# Substitutions in a minibinder against a CopG family transcriptional regulator

The target is a CopG family transcriptional regulator.

Target sequence: MPAACMIGPFHMTPEILARIATARGYRDLSDLARQALASTAAPTSPAERIETARRLRQMANEIVDLVALGEALGGTSWEEITHALNRRDPSTVAKEYADSVADWEAMPEEQMAAAAEGFEDLDDWYARHREDQDPELPTPVADLLNRH

Starting binder sequence: SEQLRAYRERLRELAEGDDPDAVLELAEEILSLISSGEISVGAGTLRYLENMYRYYRRRVRARR

Backbone model:
Amino acid sequence: MPAACMIGPFHMTPEILARIATARGYRDLSDLARQALASTAAPTSPAERIETARRLRQMANEIVDLVALGEALGGTSWEEITHALNRRDPSTVAKEYADSVADWEAMPEEQMAAAAEGFEDLDDWYARHREDQDPELPTPVADLLNRH
Amino acid sequence: SEQLRAYRERLRELAEGDDPDAVLELAEEILSLISSGEISVGAGTLRYLENMYRYYRRRVRARR
């Protein structure tokens, strides 16, 4: 039971999986932004600089998409999601996400567990990059999985 | 997109069956179309397809 109580398929929901995917997005965006800053002193072409900035924008847009999906999977209303997205029509927004919501809600339990594998890397990443002003959370992602 | 919806329906049908090789092949094909830009998907759909691909790749290897 101790291993199952730590991280097990009984605690995985589509919402929690989407929040893990979102956390991976946050980590990747942070790493790319840091890499982009470190290259400021190095010669780069105008095309390379623009491409990197566009990649950062694309990653941020993907994170918004995953956060909205996770909110929907967690039961947040389409009215609230639409307002937060600065959109006007909840019916249109709900239709845009309908297929993704259905897919994630139908995902078999063992498939969800496999998709969540490696989440420990996110907690390791946070511990390595946390600064004094950041929350002192040793395992923010594992804590998400253990709330039950 | 109607094209993506047809692919996703086919993928669901195969996944309910007993042919993980067929699921893996179709998932790989869809991911290739996304990578080439021939179809466009949101992040949720892409993550779902990537998760499915990795899951069935593992199952195919384990059957040996």

All structures and outcomes described here are computed, not measured.

## Step 1: Tyrosine at 43

With tyrosine in place of the binder's Ala43, the modelled interface improves, and the substitution is kept. Both side chains, in helix 3, rest against the target's Glu62, Asp65 and Leu66, but the larger ring probably covers this patch more fully. Nearby, binder Thr45 gains a hydrogen bond to target Asp103. The changes are not all favorable: binder Tyr48 loses contact with target Trp104, and binder Arg47 approaches the like charge of target Arg24.

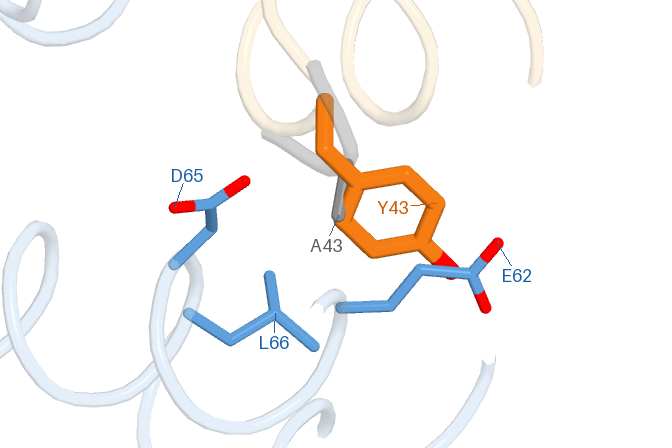
Tyrosine (orange) in place of Ala43 (gray), with target Glu62, Asp65 and Leu66 (blue). Dashes in these pictures mark polar contacts in a single prediction; the description keeps to bonds found in a majority of the models.

## Step 2: Asparagine at 45

Asparagine in place of the binder's Thr45 is predicted to be severely damaging and is discarded. Threonine, in helix 3, hydrogen-bonds to target Ser100 and Asp103, and asparagine may fit that arrangement less well. The variant cannot be placed reliably on the target, so its contacts are unknown.

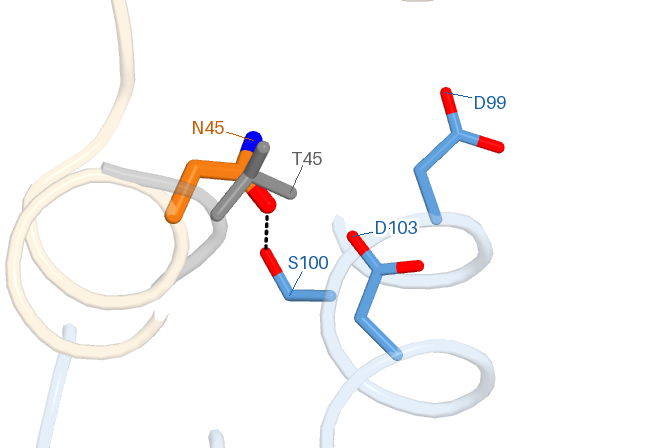
Asparagine in place of Thr45, with target Asp99, Ser100 and Asp103.

## Step 3: Isoleucine at 51, glutamate at 61

The binder receives isoleucine in place of Asn51 and glutamate in place of Arg61, both in helix 3. The modelled interaction gets stronger, and both enter the running best. Asparagine lies against only Ala115 of the target, whereas isoleucine also reaches Trp104, Met107 and Gln111. A branched hydrocarbon plausibly suits this largely nonpolar surface. Position 61 has no lasting target contact in either form, although its contribution cannot be separated out.

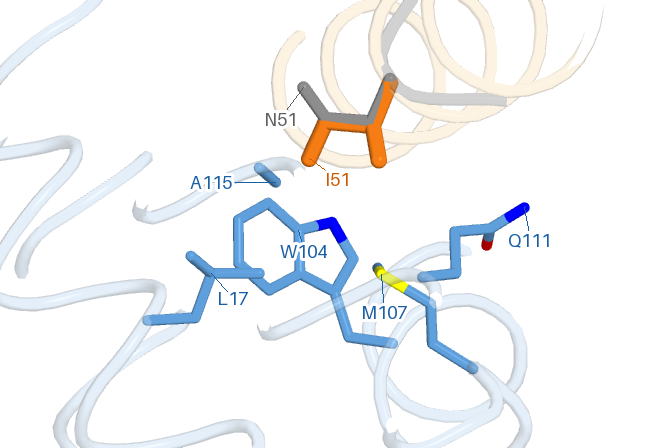
Isoleucine in place of Asn51, with target Trp104, Met107, Gln111 and Ala115.

## Step 4: Glutamine at 48, valine at 51, glutamate at 58

A binder with glutamine in place of Tyr48, valine in place of Ile51 and glutamate in place of Arg58 scores below the running best and is set aside. Along helix 3, glutamine still meets target Asp103 and Met107, but valine falls short of target Trp104, and glutamate turns a salt bridge with target Glu117 into a pairing of like charges. Binder Arg8 also lets go of target Asp99. Any of these changes could contribute.

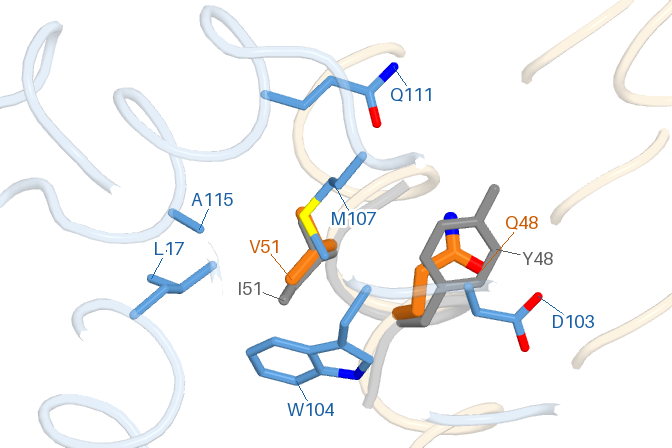
Valine in place of Ile51 and glutamine in place of Tyr48, with target Asp103, Trp104 and Met107.

## Step 5: Threonine at 8, asparagine at 45

When the binder carries threonine in place of Arg8 and asparagine in place of Thr45, the modelled interface deteriorates, so neither is kept. From helix 1, arginine forms salt bridges with target Asp99 and Asp103, while the short threonine only grazes Asp103. Asparagine retains hydrogen bonds to target Ser100 but lacks the one to Asp103. The contacts do not explain why this pair fares less badly than asparagine alone.

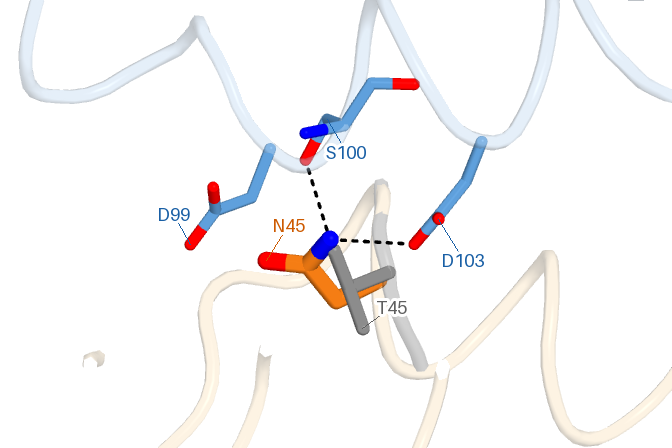
Asparagine in place of Thr45, beside target Asp99, Ser100 and Asp103.

## Step 6: Phenylalanine at 48 and 55, valine at 51

Binder helix 3 takes phenylalanine in place of Tyr48, valine in place of Ile51 and phenylalanine in place of Tyr55. The predicted effect is negative, and the running best stands. Both rings keep their packing partners, but removing the hydroxyl at 55 costs a hydrogen bond to target Glu110. Valine loses target Trp104 and Gln111. It has now appeared in two setbacks, which suggests, without proving, that isoleucine's extra carbon matters.

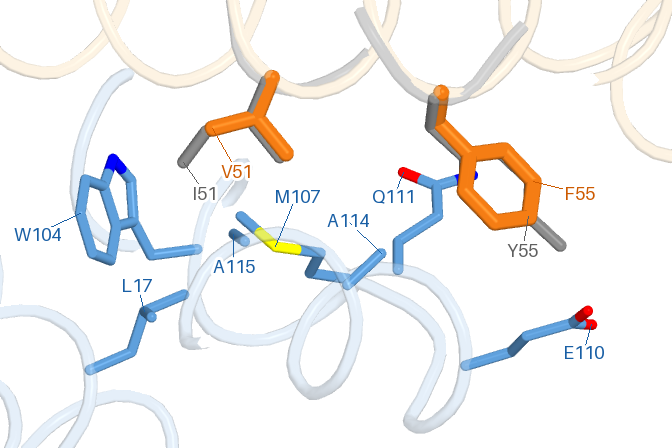
Valine in place of Ile51 and phenylalanine in place of Tyr55, with target Trp104, Glu110 and Gln111.

## Step 7: Glutamate at 15

Glutamate in place of the binder's Ala15 is predicted to be advantageous and is carried forward. Alanine, in helix 1, makes no consistent target contact, whereas the longer glutamate accepts a hydrogen bond from target Gln111. This apparently outweighs three losses: binder Arg8's hydrogen bond to the target Asp99 backbone, binder Ile51's packing against Gln111, and binder Tyr55's hydrogen bond to target Glu110.

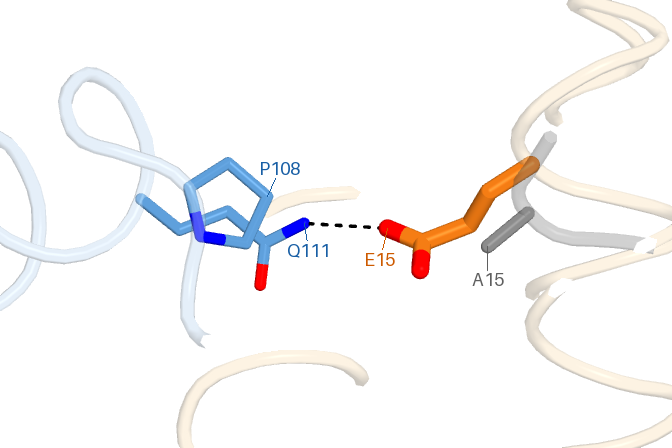
Glutamate in place of Ala15, with target Pro108 and Gln111.

## Step 8: Aspartate at 1, glutamate at 44, asparagine at 55

With aspartate in place of Ser1, glutamate in place of Gly44 and asparagine in place of Tyr55, the binder scores far below the running best and is dropped. No dependable binding arrangement emerges. Beforehand, the terminal serine has no stable target contact, the backbone of Gly44 in helix 3 hydrogen-bonds to target Trp104, and Tyr55 covers target Glu110, Gln111 and Ala114. Crowding at 44 and loss of the ring at 55 are both plausible causes.

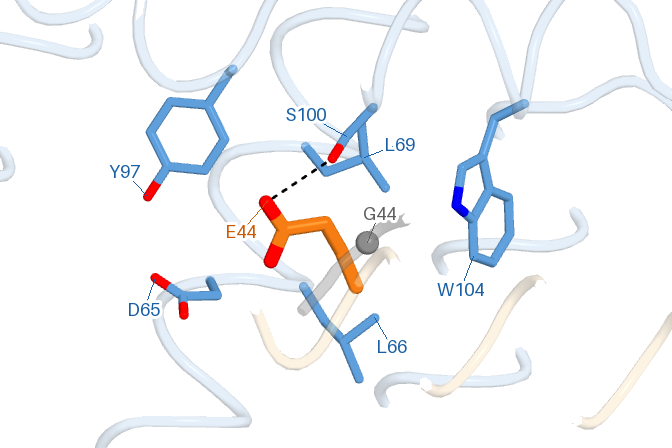
Glutamate in place of Gly44, with target Asp65, Leu66, Leu69 and Trp104.

## Step 9: Proline at 52

The modelled interaction gets much weaker with proline in place of the binder's Met52, so methionine stays. Either residue only brushes target Gln111. Proline, however, lacks the amide hydrogen that a helix uses and probably distorts helix 3. Consistent with this, binder Tyr43, Thr45 and Ile51 lose contacts with target Asp65, Asp103 and Trp104, respectively, despite some new packing nearby.

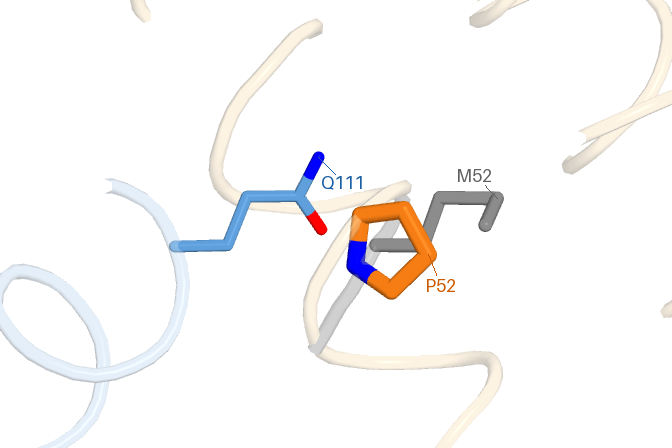
Proline in place of Met52, with target Gln111.

## Step 10: Methionine at 47

For methionine in place of the binder's Arg47, the predicted effect is strongly negative, and the substitution is rejected. The arginine, in helix 3, only skims target Ala21, Leu66 and Trp104, yet the variant's position on the target becomes uncertain. Such light contacts do not account for so large an effect.

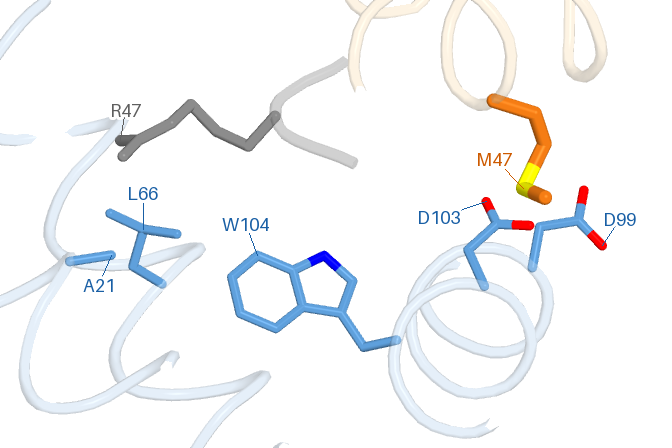
Methionine in place of Arg47, overlaid on the earlier design's pose, with target Ala21, Leu66 and Trp104.

## Step 11: Lysine at 47, leucine at 55

Given lysine in place of the binder's Arg47 and leucine in place of its Tyr55, the modelled interface deteriorates sharply. Neither is retained. Lysine makes only glancing contact with target Trp104, and leucine keeps target Gln111 but loses Glu110 and Ala114. The binder shifts, and its Glu15 no longer hydrogen-bonds to Gln111. A broad ring at 55 may help seat helix 3, though the paired change leaves this unproven.

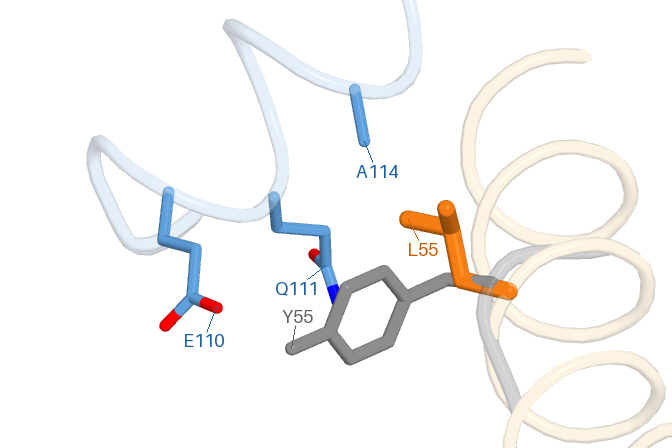
Leucine in place of Tyr55, with target Glu110, Gln111 and Ala114.

## Step 12: Lysine at 8, phenylalanine at 43, alanine at 47

Lysine in place of Arg8, phenylalanine in place of Tyr43 and alanine in place of Arg47 are together predicted to be tolerated in the binder, leaving the running best unchanged. Lysine keeps the salt bridge to target Asp103 but not Asp99. Phenylalanine covers the same target residues as tyrosine, suggesting that the ring matters more than the hydroxyl. Alanine scarcely reaches target Trp104, and its acceptance argues against lost charge alone explaining step 10.

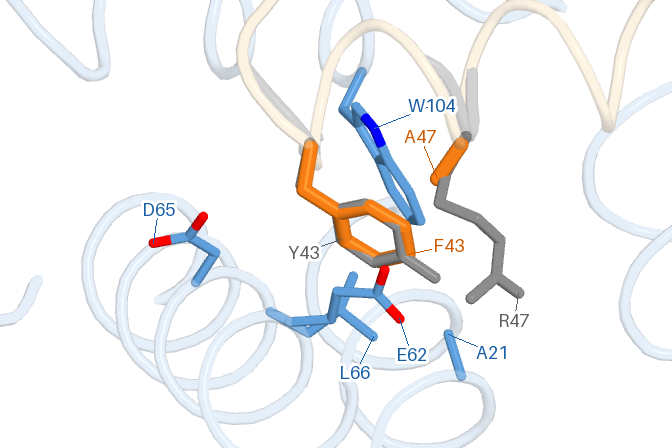
Phenylalanine in place of Tyr43 and alanine in place of Arg47, with target Glu62, Asp65, Leu66 and Trp104.

## Step 13: Proline at 48

Proline in place of the binder's Tyr48 is predicted to be highly damaging and is not adopted. Tyrosine rests on target Asp103, and proline touches Trp104 and Met107 as well. However, binder Thr45 loses its hydrogen bonds to target Ser100, and binder Tyr43 leaves target Asp65. A disturbed helix 3 probably outweighs the added contacts.

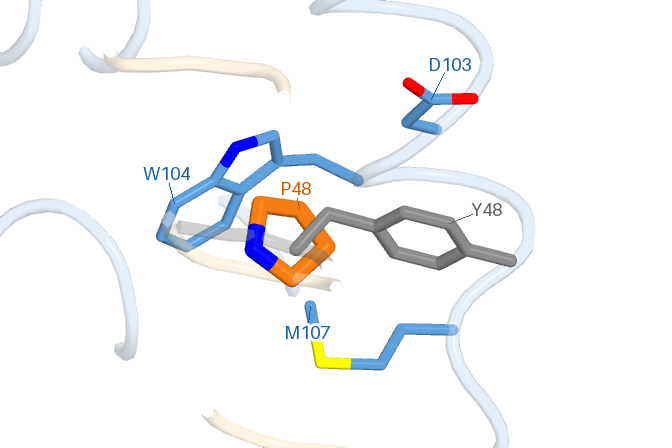
Proline in place of Tyr48, with target Asp103, Trp104 and Met107.

## Step 14: Methionine at 58

The binder with methionine in place of Arg58 scores far below the running best, so arginine remains. Its salt bridge from helix 3 to target Glu117 disappears, the neutral methionine finds no lasting partner, and the binder sits differently. This single substitution suggests that the charge pair helps fix the binder's orientation.

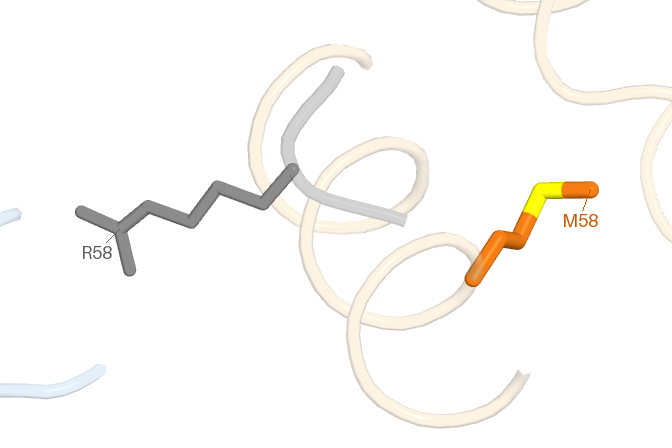
Methionine in place of Arg58, with the old binder overlaid on the new pose and no target residue near enough to draw.

## Step 15: Alanine at 17, isoleucine at 20, phenylalanine at 48

The binder takes alanine in place of Gly17, isoleucine in place of Pro20 and phenylalanine in place of Tyr48. The modelled interface improves, and all three are kept. Phenylalanine adds target Met107 to the existing Asp103 contact, a reasonable match of nonpolar side chains. Positions 17 and 20 make no persistent target contact before or after, but their new residues may stabilize helices 1 and 2. No single substitution can claim the gain.

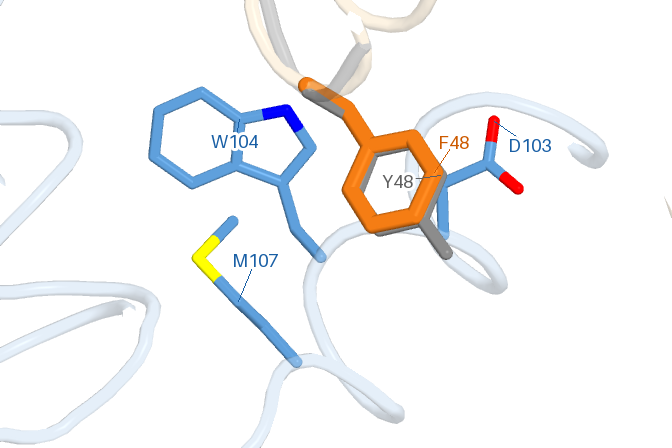
Phenylalanine in place of Tyr48, with target Asp103, Trp104 and Met107.

## Step 16: Lysine at 8

With lysine in place of the binder's Arg8, the modelled interaction is essentially unchanged, and the running best keeps arginine. Arginine pairs with both Asp99 and Asp103 of the target, lysine only with Asp103. One salt bridge from this position appears sufficient.

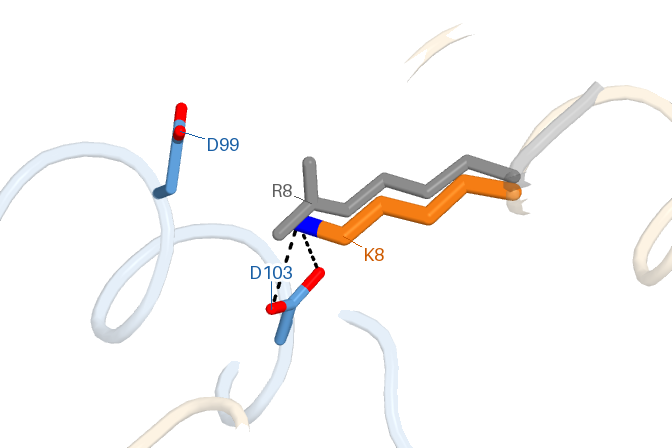
Lysine in place of Arg8, with target Asp99 and Asp103.

## What the predictions favor

The overall best design comes from step 15 and scores far above the start, with a confidently predicted interface. Its new residues are Glu15, Ala17, Ile20, Tyr43, Phe48, Ile51 and Glu61.

Final binder sequence: SEQLRAYRERLRELEEADDIDAVLELAEEILSLISSGEISVGYGTLRFLEIMYRYYRRRVEARR

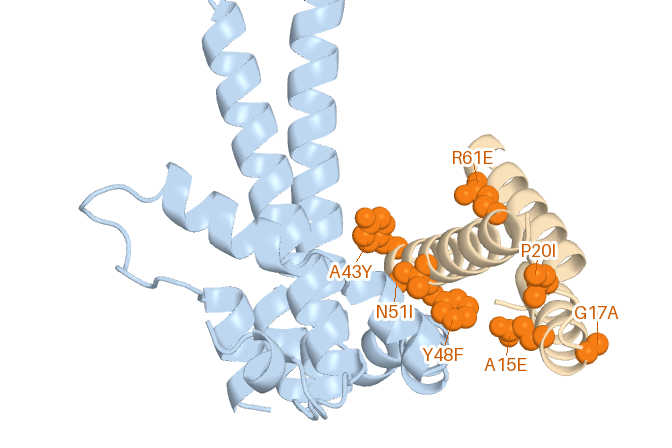
The final complex, with the target pale blue, the binder pale orange and side chains that differ from the start as orange spheres.

The predictions favor a binder that lays helix 3 along the target. They prefer an aromatic ring at 43 against target Glu62, Asp65 and Leu66, and threonine at 45 for hydrogen bonds to target Ser100 and Asp103. Combined substitutions point, less firmly, to glycine at 44, phenylalanine at 48 and isoleucine at 51 around target Trp104 and Met107, and to tyrosine at 55 over target Glu110 and Gln111.

Around this core, the favored polar partners are arginine at 58 for target Glu117, glutamate at 15 for target Gln111, and arginine or lysine at 8 for the target's Asp99 and Asp103 patch. The predictions argue against proline within helix 3, asparagine at 45, methionine at 47 and loss of the positive charge at 58. More tentatively, they also disfavor a bulky residue at 44 and smaller side chains at 51 or 55.